# Minibinder design against a single-stranded DNA-binding protein

The target is single-stranded DNA-binding protein from Planctomycetales.

Target sequence: MAAFNKLVLVGNLTKDPDLRYTPGGMPVAELRLAVNEKSKTANGEWIETPLFIGVTLWGKVAEVADEYLAKGSSVLIEGRLKLDEWEDKKTREKRSQIRVVGETMQMLGGPSREGNQERREAPEEYSQERPKKRTYRR

Starting binder: GKERLYPYAGAGDKNDPNAAVEIVITAQDASKEEMFRFLDDVAKENPKNPNVQLAVDRMKELIEQQ

Predicted complex (target, then binder):
């Protein structure tokens, strides 16, 4: 278990959130963010490579994200990395994949769905620990 | 043994004040001072991107809450 495991992402959604509910009724939303990965070349130059990151939100924050965010929305996500591990049955090698689990979300405004251009003050920080109510897709 | 993940920051185009920002800190042995120094360097490298300053500030808050 890592002693400190936190990440902060600021970026824009590349598509509308995809909200779903588990069989137990827990809301879960998938966000897709575009960010640029900055790395240093052998020559000491910094380069940018576009990276698309999936973020999983749970509970109330998932529902708020689905209700208010759209393709192009600007957000700040606080969360952590989650390491998924498995054994590849073809090669018998251990495999792992790092996933992003969002814990809080703050809307930053910017481009949103056409017709919803109001600048709002950032909403209060939301936590996945307190689902308020569930909304099924109509 | 153990896998150690170091602090990482990805910042977008230095000429775009709204470029996307990614800051990741996963560390088993890093002190708060080391993490703050890393974040200060990220901010200094990206002085014209307000998203960088926002992300740096939020990460500093997360570190202090620990």
């Amino acid at each position: 278990m890592a002693a400190f495991n936190k990440l902060v992402l600021v970026g824009n959604l590349t598509k509308d959130p995809d909200l779903r509910y588990t069989p137990g009724g827990m809301p879960v939303a998938e966000l897709r963010l575009a960010v640029n990965e900055k790395s240093k070349t052998a020559n000491g130059e910094w380069i940018e490579t576009p990276l698309f990151i999936g973020v999983t939100l749970w509970g109330k924050v998932a529902e708020v994200a689905d209700e208010y965010l759209a393709k192009g929305s600007s957000v700040l996500i606080e969360g952590r990395l989650k390491l998924d591990e498995w054994e590849d049955k073809k090669t018998r090698e251990k495999r792992s994949q790092i996933r992003v689990v969002g814990e809080t979300m703050q809307m930053l405004g910017g481009p949103s769905r056409e017709g919803n251009q109001e600048r709002r003050e950032a909403p209060e920080e939301y936590s996945q620990e307190r689902p308020k109510k569930r909304t099924y897709r109509r | 043994g153990k896998e150690r993940l170091y602090p990482y920051a990805g910042a977008g185009d230095k000429n775009d004040p709204n470029a996307a920002v990614e800051i990741v800190i996963t560390a088993q042995d890093a002190s708060k001072e080391e993490m703050f120094r890393f974040l200060d360097d990220v901010a200094k490298e990206n002085p014209k991107n307000p998203n960088v300053q926002l992300a740096v500030d939020r990460m500093k808050e997360l570190i202090e809450q620990q």

All structures and binding outcomes here are computed predictions, not measurements.

Step 1. G10R+G12S is predicted to outperform the starting design and becomes the parent. Neither glycine offers much contact, whereas Arg10, on the binder's first strand, lies against target Glu37, and Ser12, in the following loop, meets target Asn36. The added side chains probably fill unused space, though their contributions cannot be separated.

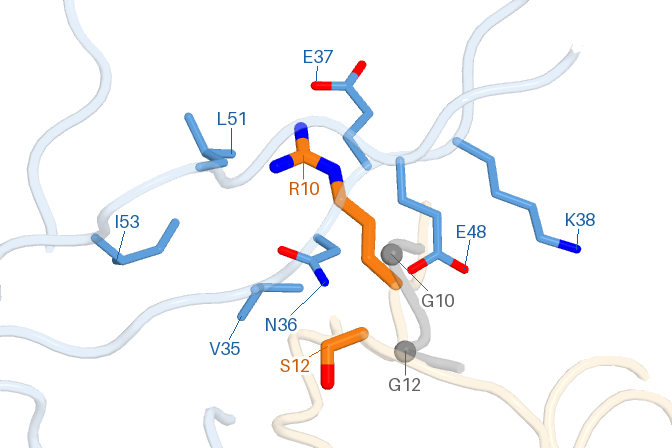
G10R+G12S is shown near target Asn36 and Glu37, with old side chains gray, new ones orange and target residues blue. Each close-up shows one of several predicted models, with close polar atoms joined by dashes; the text counts only contacts that most of the models share.

Step 2. Think of I63N as a large downgrade to predicted binding; the parent stays. Ile63, on the binder's second helix, rests against target Phe4, and the variant cannot be placed reliably. A polar amide is probably a poor partner for that aromatic ring.

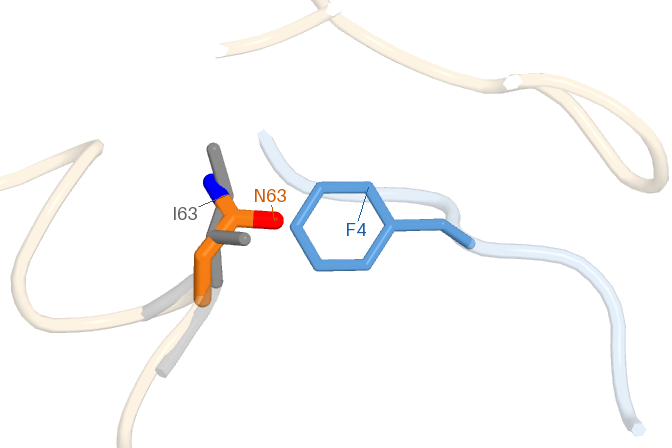
I63N is overlaid on the parent's pose beside target Phe4.

Step 3. When modelled, A20P hurts binding and is dropped. Either residue in this binder loop contacts target Val35, but binder Arg58 loses its contact with target Val8. The local contacts do not explain the decline.

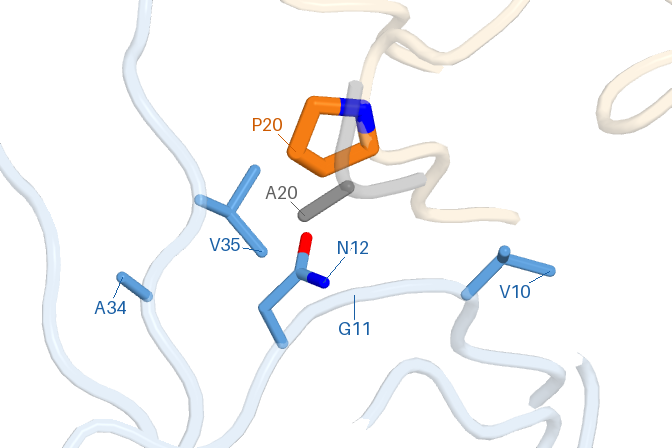
A20P is shown near target Gly11, Ala34 and Val35.

Step 4. With D13S+N51Q+M59V, predicted target engagement falls far below that of the parent, which stays. In the parent, loop residue Asp13 grazes target Glu48, while on the second helix Asn51 meets target Val10 and Met59 nestles among target Phe4, Lys6, Leu7 and Val8. The variant has no dependable pose. Valine may be too short to replace methionine, but that mutation is not tested alone.

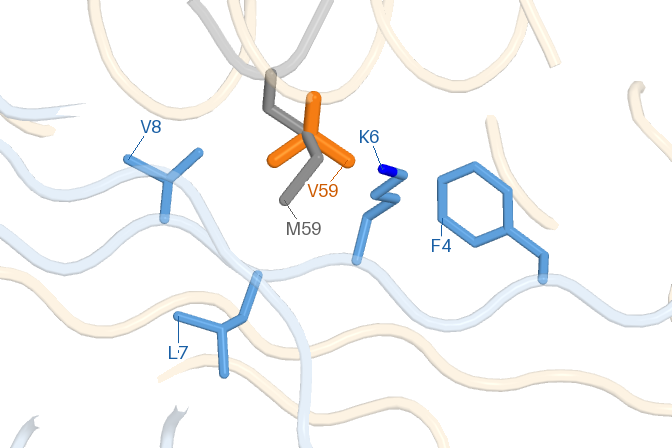
M59V is shown with target Phe4, Lys6, Leu7 and Val8.

Step 5. Calculations indicate that A27E is roughly neutral toward complex formation, and it is not kept. This position on the binder's second strand retains its backbone hydrogen bond to target Phe4, which may be why the side chain matters little. Binder Glu22 also picks up target Ile53.

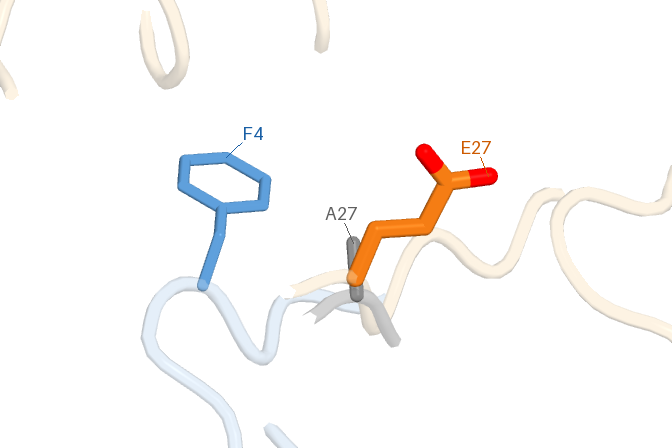
A27E is shown beside target Phe4.

Step 6. If R10P+K14A goes in, the parent remains the better predicted binder by far. Binder Arg10 had leaned on target Glu37, loop residue Lys14 had no lasting contact, and the variant's placement is uncertain. Proline may both remove the arginine contact and distort the strand, though K14A could contribute.

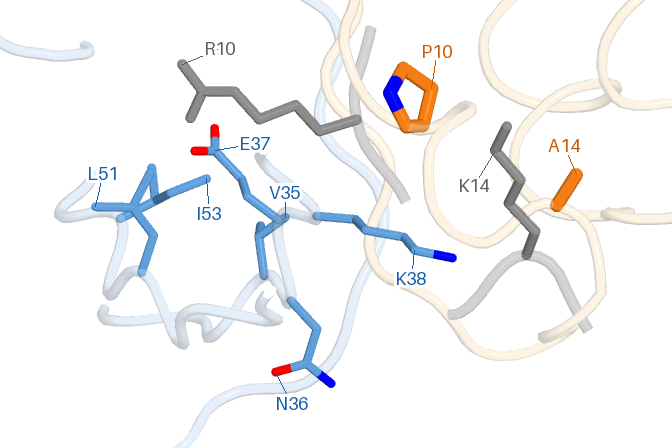
R10P+K14A is shown near target Val35, Glu37 and Lys38.

Step 7. R58W+M59W is predicted to underperform the parent badly and is discarded. Binder Arg58 had covered target Val8 and Leu76, with a salt bridge to Glu78 and a hydrogen bond to Gln106, while binder Met59 lay between target Phe4 and Val8. No trustworthy pose emerges. Tryptophan cannot supply the salt bridge, and the bulky rings may crowd this helix face.

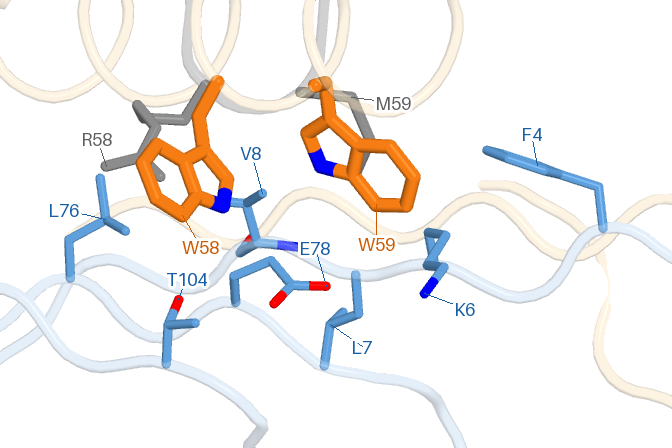
R58W+M59W is shown with target Phe4, Val8, Leu76 and Glu78.

Step 8. Q66E amounts to a neutral mutation for predicted binding, so the parent stays. The binder's last residue goes from resting on target Phe4 to merely brushing it, suggesting that this terminal contact matters little.

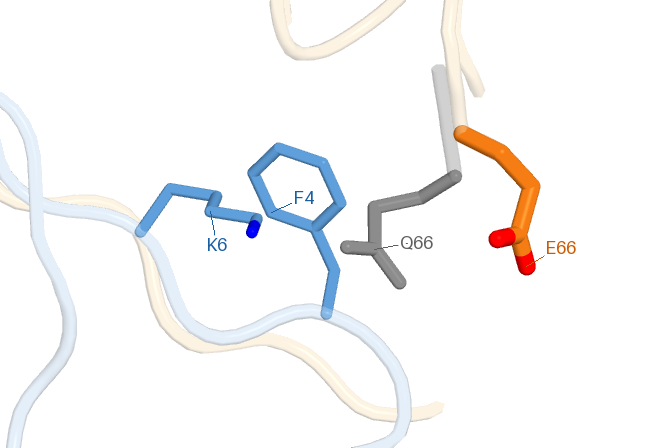
Q66E is shown beside target Phe4 and Lys6.

Step 9. In the model, Q28F helps binding and is carried forward. On the binder's second strand, Gln28 only skims target Ala3, while Phe28 lightly touches Met1, Ala2 and Ala3. Binder Glu22 also gains target Ile53. The ring may suit the target's nonpolar N-terminus, although such faint contacts are a weak explanation.

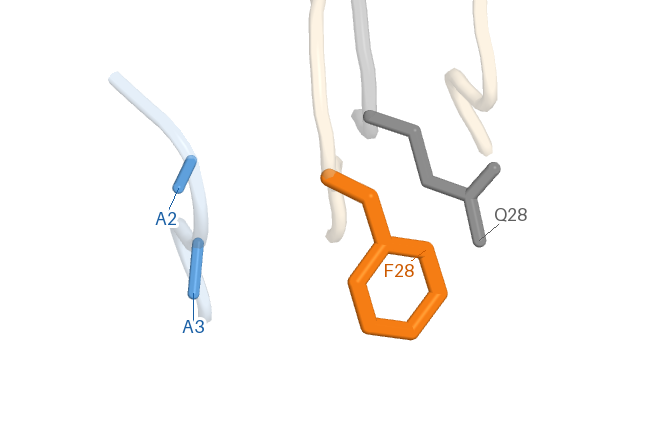
Q28F is shown beside target Ala2 and Ala3.

Step 10. Under R10N+L62W+I63V, computed engagement is sharply reduced, and the parent stands. Binder Arg10 by now contacts target Val35 and Leu51 and forms a salt bridge with Glu37; Asn10 only lies against Glu37. Binder Trp62 keeps target Lys6 but trades Glu78 for Phe4 and Asn5, and the shorter binder Val63 loses Phe4. Other contacts rearrange too, so no single mutation takes the blame.

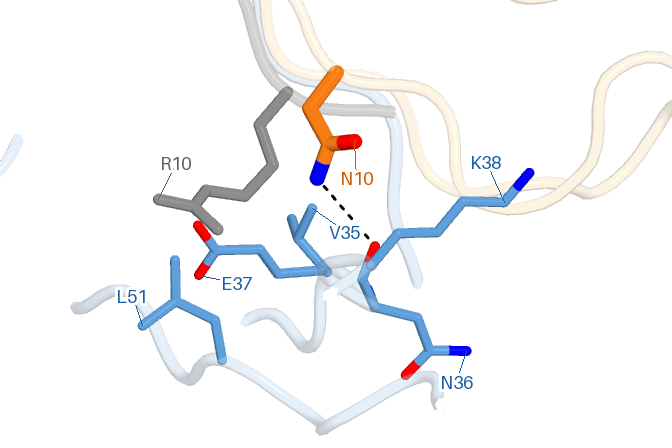
R10N is shown near target Val35, Glu37 and Leu51.

Step 11. Calculations indicate that N18Y+A20P strongly disfavors complex formation, so it is dropped. Binder position 18 grazes target Asn12 either way, while Pro20 adds target Gly11 and Ala34 to its Val35 contact. The pose shifts and brings binder Asp13 near target Glu48, where like charges may repel.

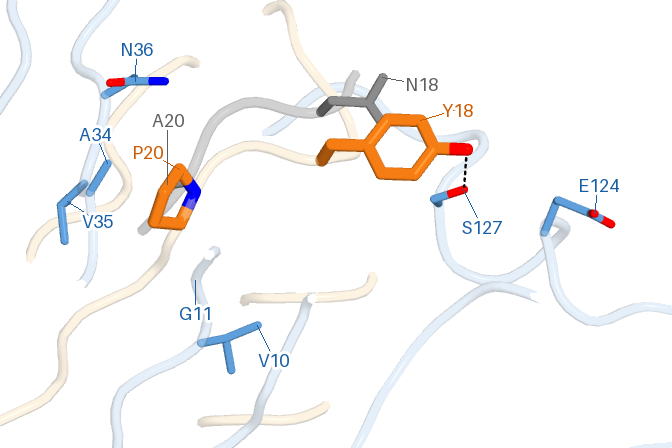
N18Y+A20P is shown near target Gly11, Ala34 and Val35.

Step 12. If D13P+K32R is introduced, the parent is still the better predicted binder. Binder Asp13 had brushed target Lys38, whereas Pro13 sits against Glu48, and binder Arg10 loses target Val35. Position 32, on the binder's first helix, stays off the interface, so a reshaped loop is the likelier, though unproven, cause.

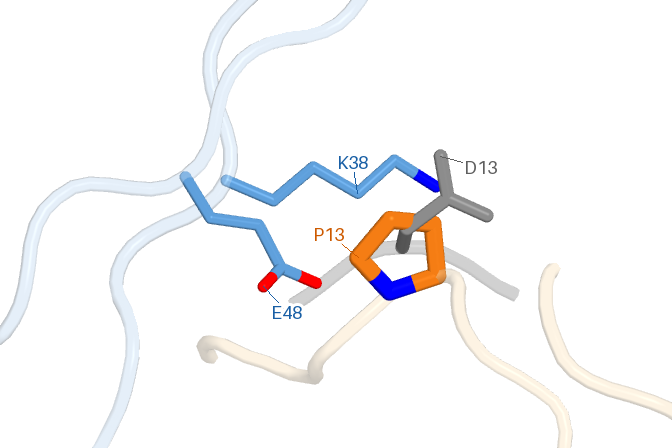
D13P is shown with target Lys38 and Glu48.

Step 13. L62K is predicted to underperform the parent by a wide margin and is not kept. Binder Leu62 lies against target Lys6 and Glu78; Lys62 forms a salt bridge with Glu78 but loses Lys6. The new charge pair apparently cannot replace leucine's nonpolar packing, perhaps because the target's lysine is also close.

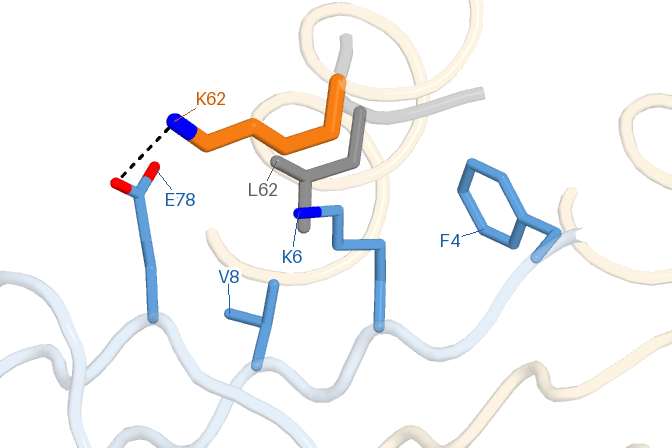
L62K is shown with target Lys6 and Glu78.

Step 14. Think of E22L+F36Y+Q65R as an upgrade to predicted binding; it becomes the parent. On the binder's second strand, Leu22 keeps glutamate's contacts with target Leu9 and Ile53 and adds Leu7, although binder Arg10 loses target Leu51. Binder positions 36 and 65 make no stable contact before or after. Matching a hydrophobic patch with leucine plausibly helps, but E22L is not isolated.

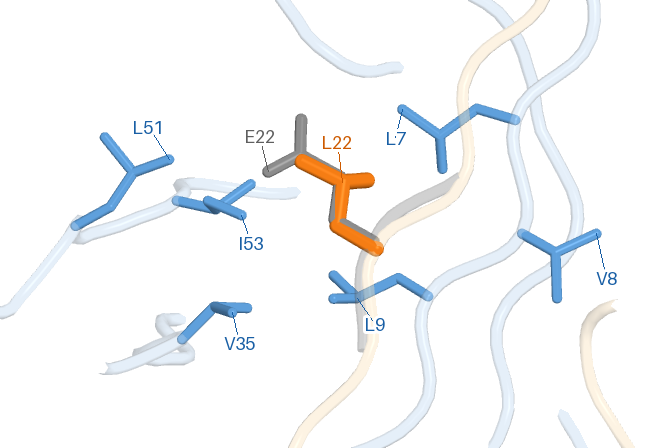
E22L is shown with target Leu7, Leu9 and Ile53.

Step 15. When modelled, A20P+D41R neither helps nor hurts binding appreciably, and the parent stays. Binder Pro20 retains target Val35, position 41 remains off the interface, and Leu22 loses target Leu7. The contacts do not reveal why proline is tolerated here but not in step 3.

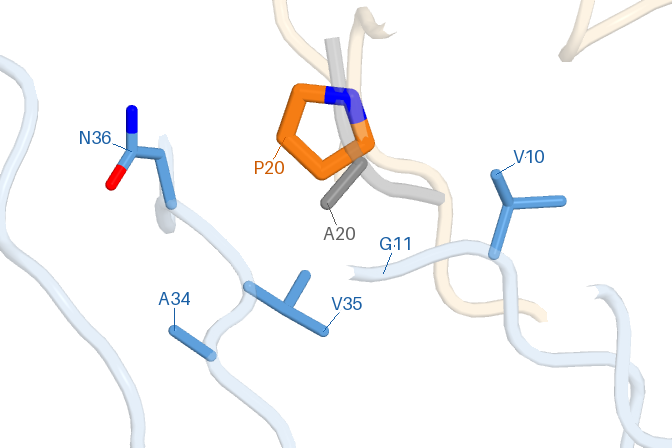
A20P is shown near target Val10, Ala34 and Val35.

Step 16. With A11V+T26Q, predicted engagement improves greatly, and both mutations are carried forward. Binder position 11 shifts its light touch from target Val35 and Asn36 to Glu37. Binder Thr26 had pressed on target Asn5, whereas Gln26 only skims Phe4 and Asn5. The benefit may be indirect, as binder Arg10 regains target Leu51 and binder Ser12 gains target Val35. Other contacts disappear, including Ser12's hydrogen bond to target Asn36, so the size of the gain is unexplained.

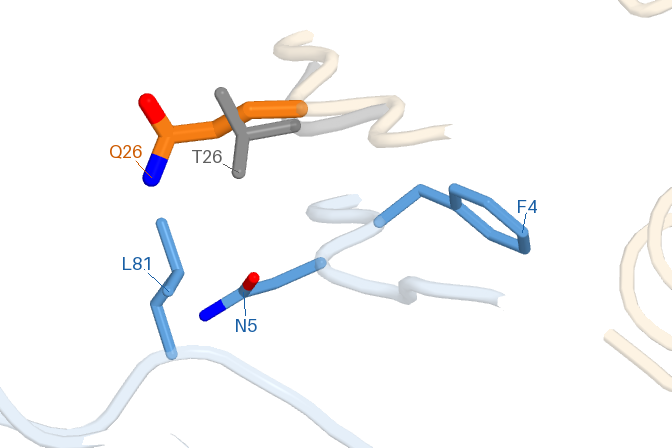
T26Q is shown near target Phe4, Asn5 and Leu81.

Step 17. Calculations indicate that R10G+Q26A heavily disfavors complex formation; the parent stays. Binder Arg10 had hydrogen-bonded to the backbone of target Val35 and Thr49 and lain across Val35, Glu37 and Leu51, while glycine just grazes Val35. Binder Ala26 keeps glutamine's faint contacts, making the missing arginine the more probable cause.

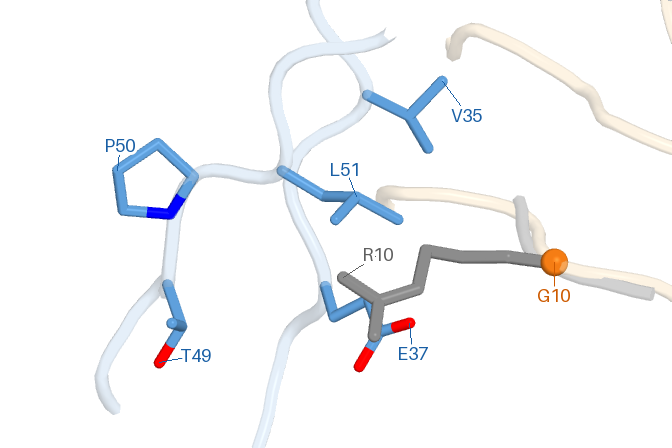
R10G is shown with target Val35, Glu37, Thr49 and Leu51.

Step 18. If R10M+L62I goes in, the parent is expected to bind better, so it is retained. Binder Met10 preserves arginine's packing but not its hydrogen bonds, while Ile62 keeps target Lys6 and Glu78 and adds Phe4. This suggests that arginine's polar tip matters, though the branched isoleucine could also cost something in a helix.

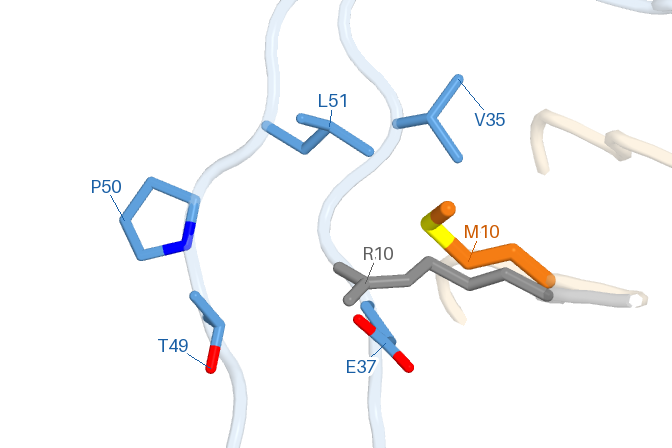
R10M is shown with target Val35, Glu37, Thr49 and Leu51.

Step 19. R10K+A20P+Q26N is predicted to underperform the parent and is dropped. Binder Lys10 contacts target Leu51 and forms a salt bridge with Glu37, but loses Val35 and the hydrogen bonds to the target backbone. Binder Pro20 adds target Gly11, and binder Asn26 newly brushes target Leu81. Positive charge alone may not replace arginine, although the accompanying mutations cloud the comparison.

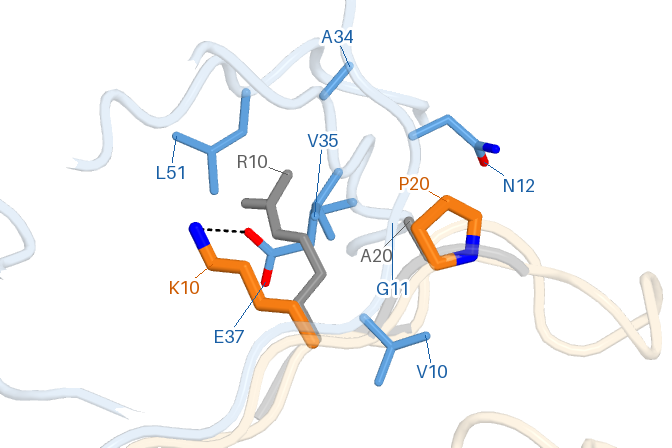
R10K+A20P is shown near target Gly11, Val35, Glu37 and Leu51.

The best design comes from step 16 and carries G10R+A11V+G12S+E22L+T26Q+Q28F+F36Y+Q65R. It is predicted to bind far better than the start, with a confidently modelled interface.

Final binder: GKERLYPYARVSDKNDPNAAVLIVIQAFDASKEEMYRFLDDVAKENPKNPNVQLAVDRMKELIERQ

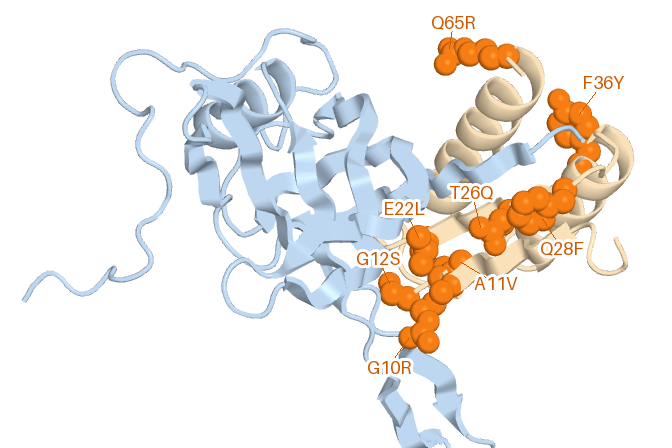
The final complex is shown with the target pale blue, the binder pale orange and mutated side chains as orange spheres.

The predictions favor a binder whose second strand pairs with the target's N-terminal strand. Binder Val21, Ile23, Ile25 and Ala27 form backbone hydrogen bonds with target Val10, Val8, Lys6 and Phe4, respectively. Along this binder strand, phenylalanine is favored at 28, and leucine at 22 appears to suit target Leu9 and Ile53.

On the binder's second helix, the favored side chains are nonpolar Met59, Leu62 and Ile63 around target Phe4 and Lys6, with Arg58 reaching target Glu78 and Gln106. At binder position 10, arginine combines packing over target Val35, Glu37 and Leu51 with hydrogen bonds to the target backbone. Every variant replacing it fares worse, though each carries other mutations. Binder Val11 and Gln26 are favored as a pair despite their slight contacts.

The predictions argue most directly against lysine at binder position 62 and asparagine at 63. Combinations that shrink or enlarge binder Met59 also fare poorly, and no variant with proline at 10, 13 or 20 improves on its parent.